# Reading side-chain changes in a minibinder against a phosphohistidine phosphatase

The target is a phosphohistidine phosphatase from an unclassified Bacteroidota bacterium, possibly a single domain of the protein. The site is a mostly helical surface, bordered by strand and loop residues, where hydrophobic and charged side chains lie together.

Target sequence: MKKIILVRHAKAEDTITSSDKERSLVAKGKKQAQFVAEKLKKIITPDLIITSSAFRALETAIIFATEMDYPHSKIVLNEQLYYDYDKYFLVELISNYKNIDTVFIFGHNMPISEVAYDLAVGYKKSMQKSEALGIKFNVSDWNDVLKTNGEVFINQLPQ

Starting binder, 71 residues: LSSRRRRENDREERKLMKLVKRFLRDSLNLDDDDDDDGDRSLSGEEVDELADDLEDLIKNYFEQKDRQRQQ

Predicted structure:
């Protein structure tokens, strides 16, 4: 059983003072990310956390890692998750890691919502900020994920 | 030109490090009632360990970027 948890970063400042990548979470966004992480802690454990290199995504990933007792030094930043990508890129990225079954991906709209749409049966909408969508695949190898339709087993909203 | 790009990565690394350290300080000040004074104040060892973990994560990321650009 392979599991992908897609997380759209939490609410960030709208004002760009130096660069878009440096925009940080607002207090409401931090609390919403904390709430979602607390709910997920009870039902799932990450084997791997990969995040966009944008600070707002990294902050969201740190909040989840802290709440879920995931070692912060093991968080992986990936620059491509800040830009455009598809399900083929995502599955190939994940497949480079050994002995993992459950992966958390922190990213941005629209790419994260498009991947959700393409991987999850019946999920036909854009992901909200701080939303966590868990998709499970009844396969034993990451290379087989794209041959199957994923089933939504987690859909945690920030409330 | 390649030395210029290395200097840019160094500046970006320092900026991200500052942002992460600010985030950690602000997270200690998040309102969770003031009842968790032990966890909120974190021991010097706990703060050092958390900061070291995040520094390693950032350093490894920029080292990987530098290697990719040299190829």

The binder has two helices joined by an acidic loop. Helix 1 lies against target E22, K30, F55, L58, E59, I62 and I63, while helix 2 meets target S53, I62, H72, S73, I75, L77 and E79.

All structures here, and all verdicts on whether binding rises, falls or holds, come from calculation rather than experiment. Each step changes a binder residue in the baseline, the best design so far, and is compared with that baseline.

## 1. K65M

Binder K65, in helix 2, forms a salt bridge with target E79. Replacing it with methionine is predicted to weaken binding, so lysine stays. The variant has no reliable modelled pose. Methionine is similarly long but uncharged, which suggests that the charge pair helps locate this end of the helix.

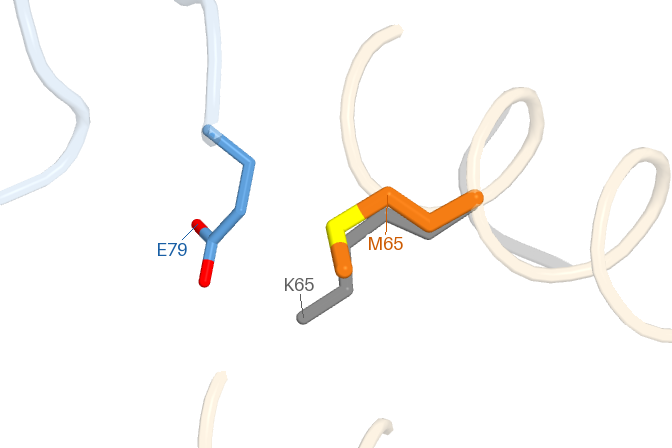
K65M near target E79, with the old side chain in gray, the new one in orange and target residues in blue. Only one of the repeated predictions is pictured each time, with dashes for its possible hydrogen bonds; the discussion ignores those that don't recur across predictions.

## 2. D39I

Loop residue D39 has no lasting contact with the target. With isoleucine here, predicted binding is much stronger, and D39I enters the baseline.

I39 rests against target K30 and Q34. Elsewhere, binder E12 gains a salt bridge with target K21, binder V20 reaches target F55, and binder L42 meets target T66. Lysine and glutamine have nonpolar stems beneath their polar tips, and covering these probably anchors the loop and helps seat the whole binder.

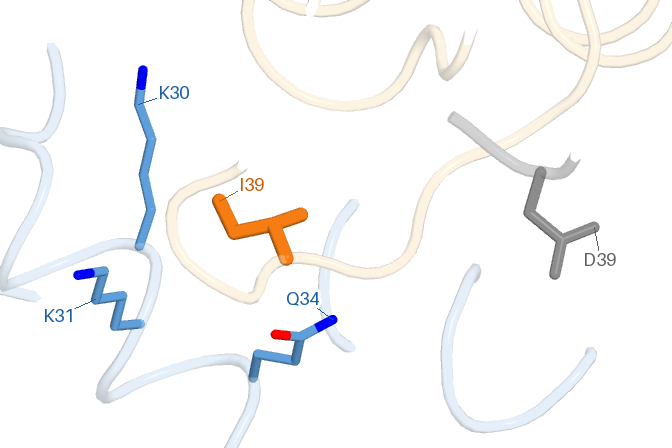
D39I with target K30, K31 and Q34, the old binder superimposed on the new pose.

## 3. V20I

V20, in helix 1, now touches target F55. Lengthening it to isoleucine is strongly disfavored by the calculation, and valine is kept.

I20 still meets target F55 and also reaches L58 and I62, so the contacts alone do not explain the result. The extra carbon may crowd an already snug spot.

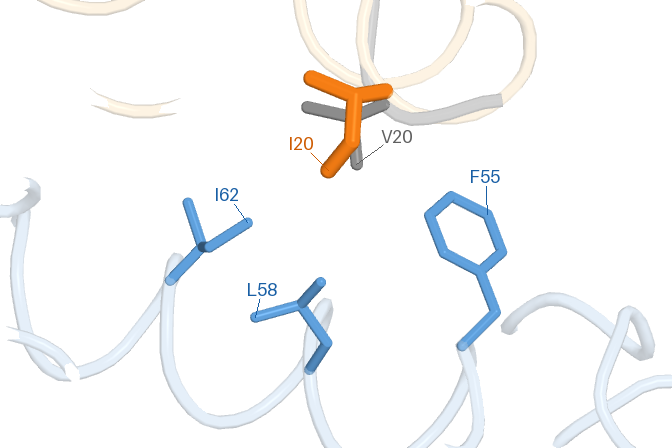
V20I beside target F55, L58 and I62.

## 4. R40D

Loop residue R40 lies against target T66 and hydrogen-bonds to its backbone. Reversing the charge is expected to reduce affinity sharply, so the baseline stands.

D40 makes no steady contact, and binder K15, V20 and I39 lose their contacts with target E22, F55 and K30, respectively. Another negative charge may be unwelcome in an already acidic loop, in the neighborhood of target E67.

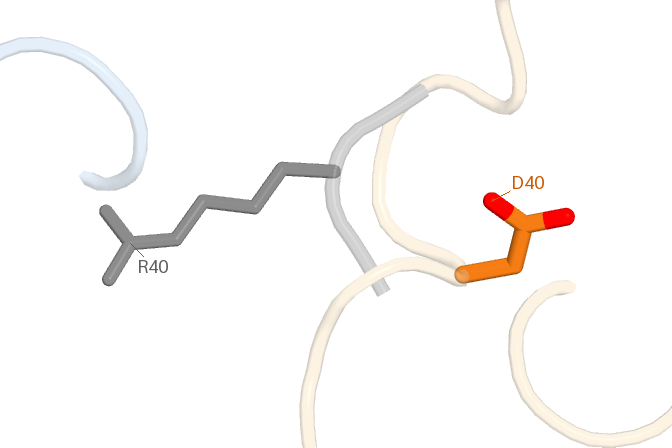
R40D, with the old binder superimposed on the new pose and no target residue near enough to draw.

## 5. Y61W

Y61, in helix 2, sits against target S53 and L77 and hydrogen-bonds to S53. The predicted effect of tryptophan is negative, and tyrosine remains.

W61 keeps both neighbors and reaches target E79, but the hydrogen bond disappears, as does the salt bridge from binder E12 to target K21. The larger ring probably matches this partly polar site less well.

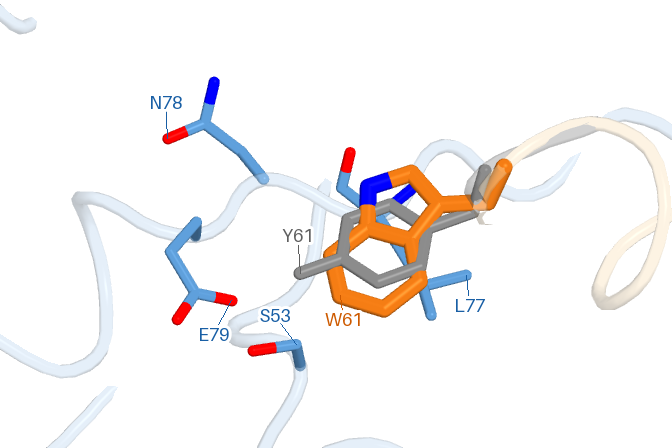
Y61W among target S53, L77, N78 and E79.

## 6. D37Y

Loop residue D37 only grazes target A27 and K30. Tyrosine leaves predicted binding about the same and is not adopted. Y37 does lie against target A27 and K31, but contact at this probably exposed edge seems to be worth little.

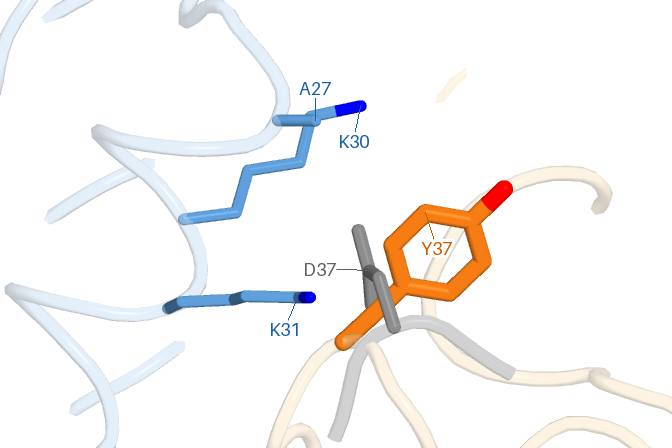
D37Y near target A27, K30 and K31.

## 7. L50I

L50, in helix 2, rests on target H72. Its isomer isoleucine is favored by the calculation, so L50I joins D39I in the baseline.

I50 touches the same histidine. Meanwhile, binder E12 loses its salt bridge with target K21, binder L42 leaves target T66, and binder Y61 loses its hydrogen bond to target S53. These contacts do not account for the gain, though branching closer to the backbone may fit the histidine ring better.

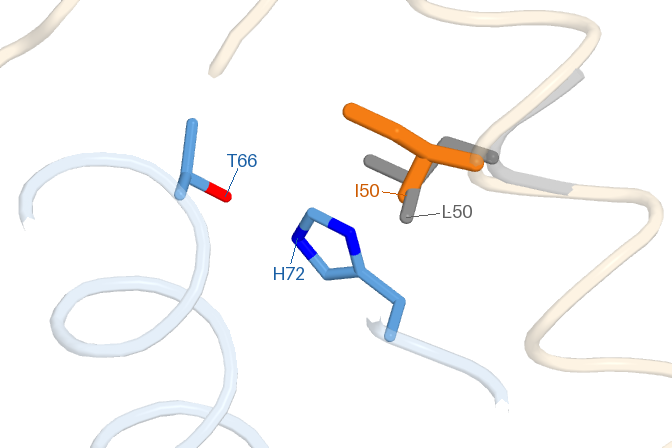
L50I beside target T66 and H72.

## 8. L19H

L19, in helix 1, contacts target E22 and F55. The calculation is essentially indifferent to histidine here, and leucine stays.

H19 keeps target F55 and trades E22 for E59, with which it forms a hydrogen bond. Binder K15 loses contact with target E22, while binder K65 is no longer near the like charge of target K21. The gains and losses plausibly cancel.

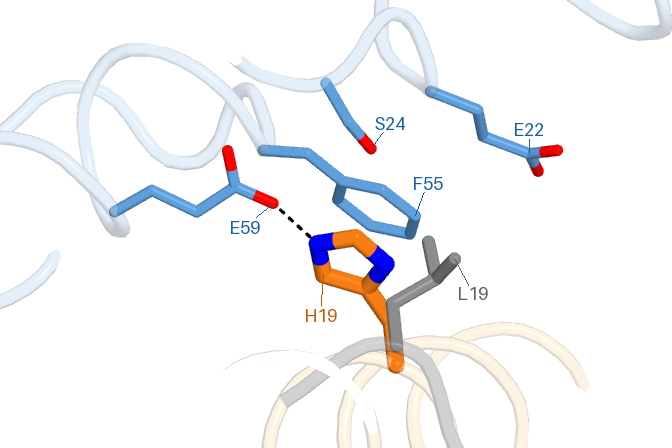
L19H with target E22, S24, F55 and E59.

## 9. Y61I

In this baseline, Y61 lies against target S53 and L77. Isoleucine is predicted to weaken binding greatly and is set aside.

No dependable pose emerges. A short, branched side chain probably cannot cover the surface that tyrosine spans. Taken with the tryptophan result, this suggests that shape matters more here than hydrophobicity alone.

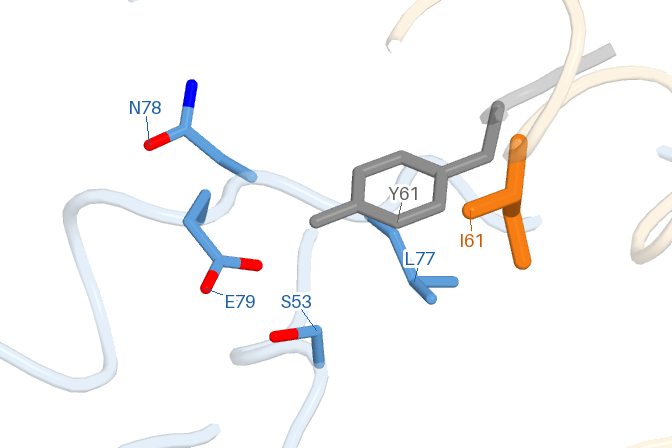
Y61I near target S53, L77, N78 and E79.

## 10. G38N

Loop residue G38 just brushes target Q34. With asparagine, predicted binding hardly moves, and the baseline is unchanged. N38 finds no steady partner, although binder R40 gains contact with target T66. The loop apparently does not depend on glycine's flexibility here.

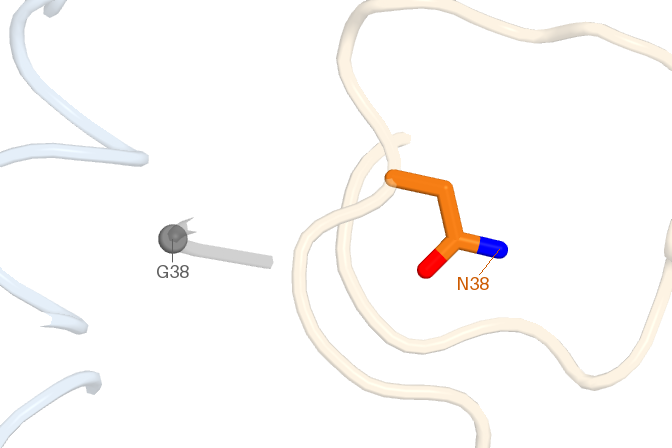
G38N, with the old binder superimposed on the new pose and no target residue within drawing range.

## 11. L57A

L57, in helix 2, packs against target I75 and L77. Trimming it to alanine is expected to enhance affinity, and the baseline becomes D39I/L50I/L57A.

A57 touches target S73 instead, and the binder's loop engages further: D37 forms a salt bridge with target K30, I39 reaches target I63, and R40 pairs with target E67. Like-charge encounters of binder R40 with target K41, and of binder K65 with target K21, also vanish. Removing bulk probably lets the binder settle into a position that suits distant residues better.

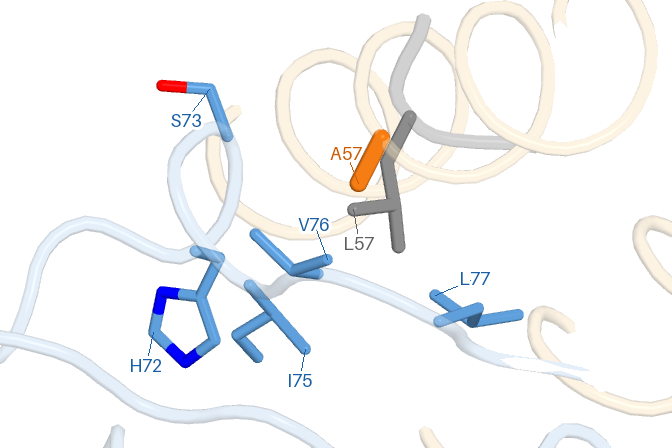
L57A alongside target H72, S73, I75, V76 and L77.

## 12. L19H

L19 still contacts target E22 and F55 in the new baseline. Histidine again has little predicted effect and is not carried forward.

This time H19 touches only target F55. Binder L16 also reaches that ring, while binder D37 loses its salt bridge with target K30. Both leucine and histidine maintain the F55 contact, which may be why they are interchangeable.

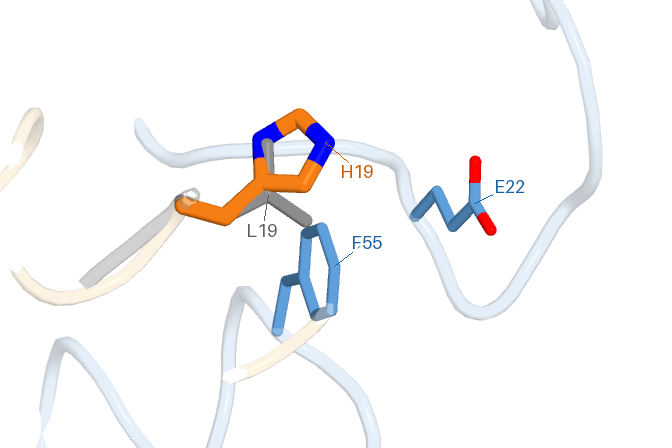
L19H beside target E22 and F55.

## 13. R40N

R40 now lies along target Q34 and forms a salt bridge with target E67. Asparagine is expected to preserve affinity, and arginine is retained.

N40 has no steady target contact, so arginine's interactions appear dispensable. Although step 4 used an earlier baseline, the comparison suggests that aspartate's penalty comes from adding negative charge more than from removing arginine.

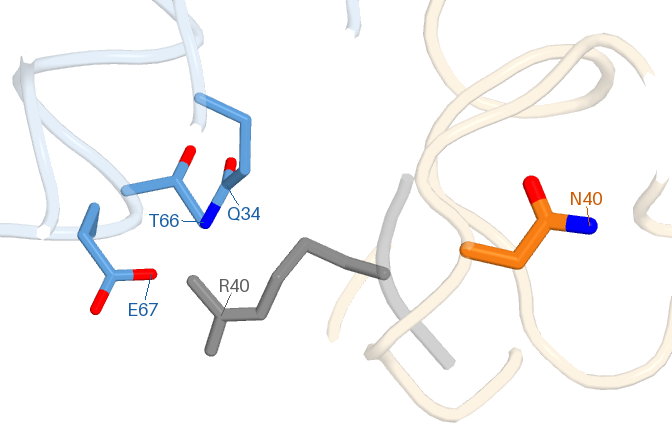
R40N near target Q34, T66 and E67.

## 14. L54F

L54, in helix 2, fits against target I62 and H72. Predicted binding is weaker with phenylalanine, so leucine stays.

F54 keeps those neighbors and adds target L58, I75 and L77, and binder L16 gains target F55. However, binder D53 leaves target H72, and binder D37 loses its salt bridge with target K30. The ring may act as a wedge, making local contacts while displacing the rest of the binder.

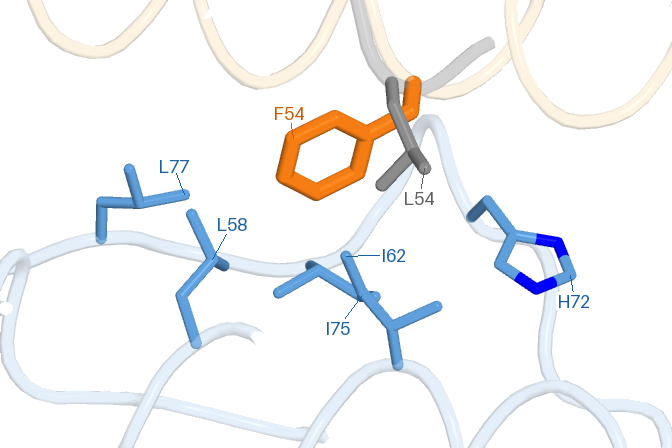
L54F among target L58, I62, H72, I75 and L77.

## 15. D37G

D37 now touches target A27 and pairs with target K30. Removing its side chain is neutral in the calculation, and the baseline holds. G37 only skims those residues. Since tyrosine is also tolerated here, the salt bridge probably contributes little, as is common for charge pairs exposed to water.

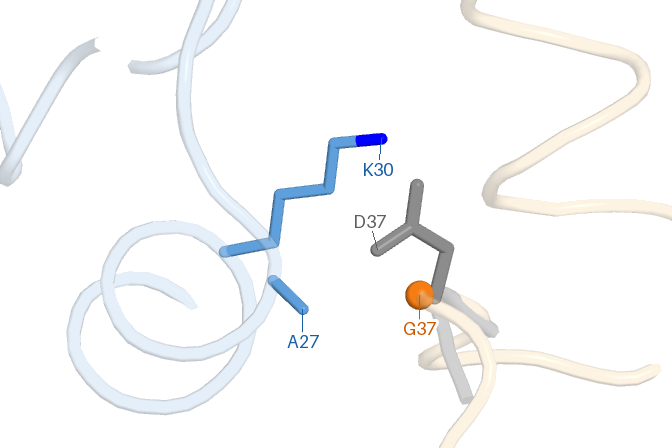
D37G near target A27 and K30.

## 16. G38D

G38 makes only glancing contact with target K31. Aspartate gives much the same predicted binding and is not kept. Like asparagine before it, D38 has no steady partner, suggesting that a side chain here faces solvent.

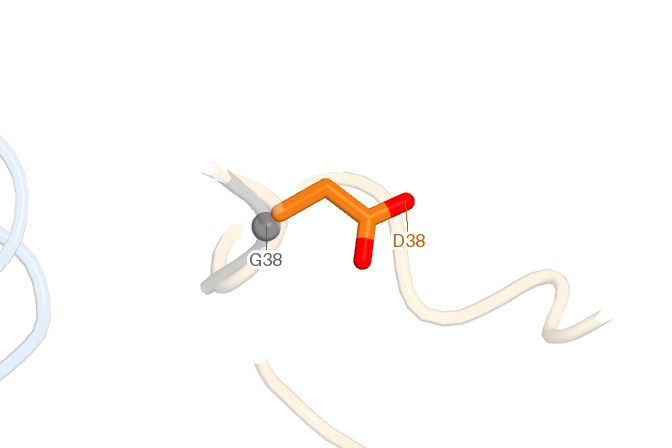
G38D, with no target residue close enough to be shown.

## 17. D36E

Loop residue D36 lightly touches target A27 and K31. The longer glutamate has no appreciable predicted effect, so aspartate remains. E36 makes a backbone hydrogen bond with target K31, but this conservative change keeps the charge and seems to add little grip.

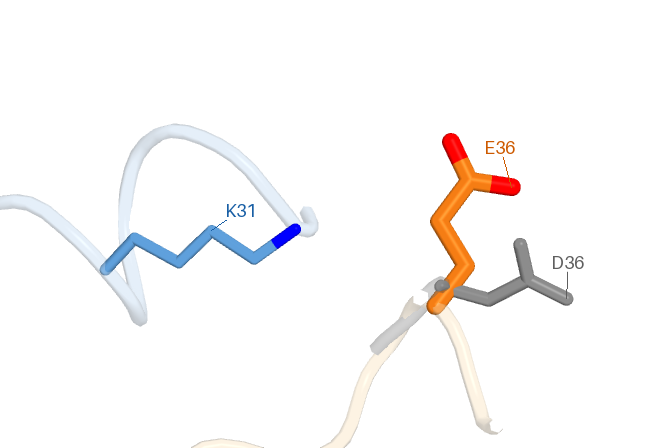
D36E beside target K31.

## 18. Y61M

Y61 now contacts target S53, L77, N78 and E79, and again hydrogen-bonds to S53. Methionine is disfavored by the calculation, and tyrosine is kept.

M61 retains only target S53 and L77, without the hydrogen bond. Binder D37 loses its salt bridge with target K30, and binder A57 leaves target S73. All the replacements tried suggest that tyrosine's flat ring and polar tip together suit this spot. The hydrogen bond is unlikely to be the whole reason, since step 7 is favored despite losing it.

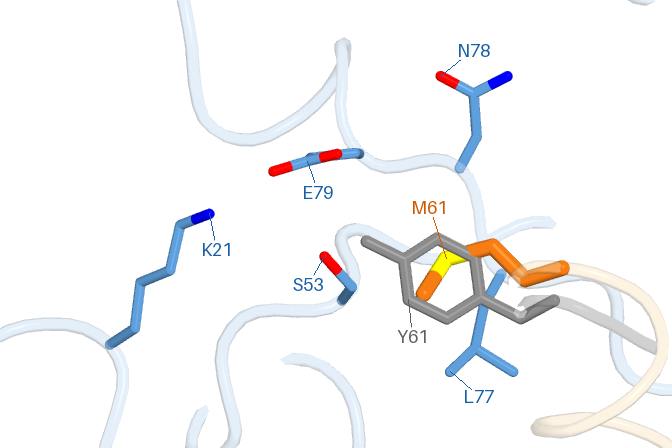
Y61M with target K21, S53, L77, N78 and E79.

## 19. L16E

L16, in helix 1, rests against target L58. The predicted effect of glutamate is strongly negative, and the change is rejected. The variant cannot be placed on the target with confidence. A carboxylate would probably have to shed water against a hydrophobic surface that offers no compensating charge.

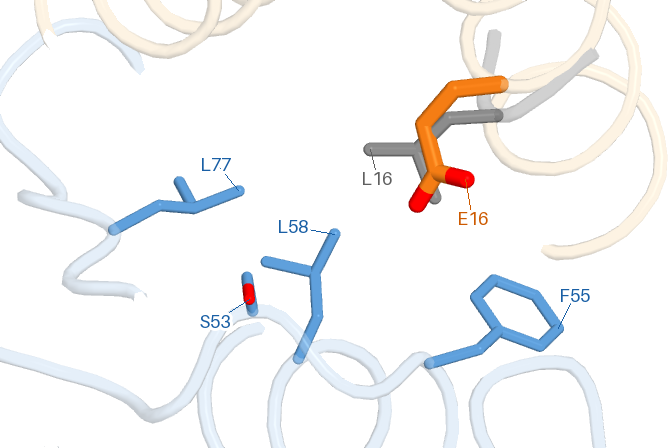
L16E near target S53, F55, L58 and L77, the variant superimposed on the baseline's pose.

## What this target wants from a binder

The best design is D39I/L50I/L57A. Its predicted binding is far stronger than that of the starting binder, and its interface is modelled with confidence.

Final sequence: LSSRRRRENDREERKLMKLVKRFLRDSLNLDDDDDDDGIRSLSGEEVDEIADDLEDAIKNYFEQKDRQRQQ

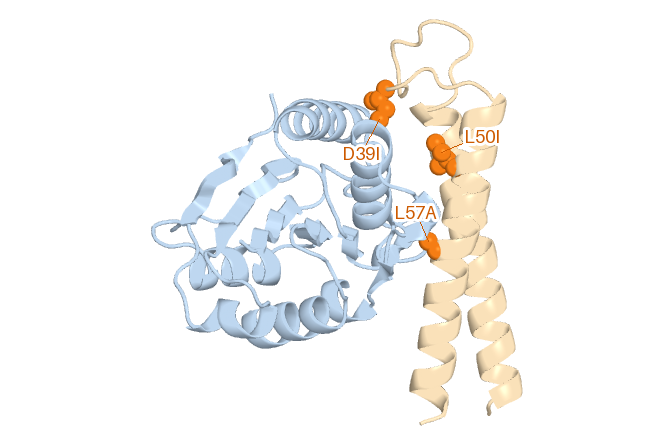
The final complex, with the target in pale blue, the binder in pale orange and side chains that differ from the start as orange spheres.

On helix 1, the predictions favor nonpolar leucine at 16 against target L58, compact valine at 20, and either leucine or histidine at 19 against target F55. Binder F23 spans target K30, E59, I62 and I63, though its importance is untested.

In the loop, they favor a hydrophobic anchor, I39, against target K30, K31, Q34 and I63. Binder positions 36 to 38 tolerate every change tried, and position 40 accepts arginine or neutral asparagine.

On helix 2, they favor I50 against target H72, L54 between target I62 and H72, and a small A57 beside target S73. Further along, they prefer Y61 across target S53 and L77, and a positive K65 facing target E79.

The predictions argue against negative charge at binder positions 16 and 40, extra bulk at 20, 54 and 57, and giving up Y61 or the charge of K65. A side chain that touches more of this target is often no better, and how the whole binder sits appears to matter more.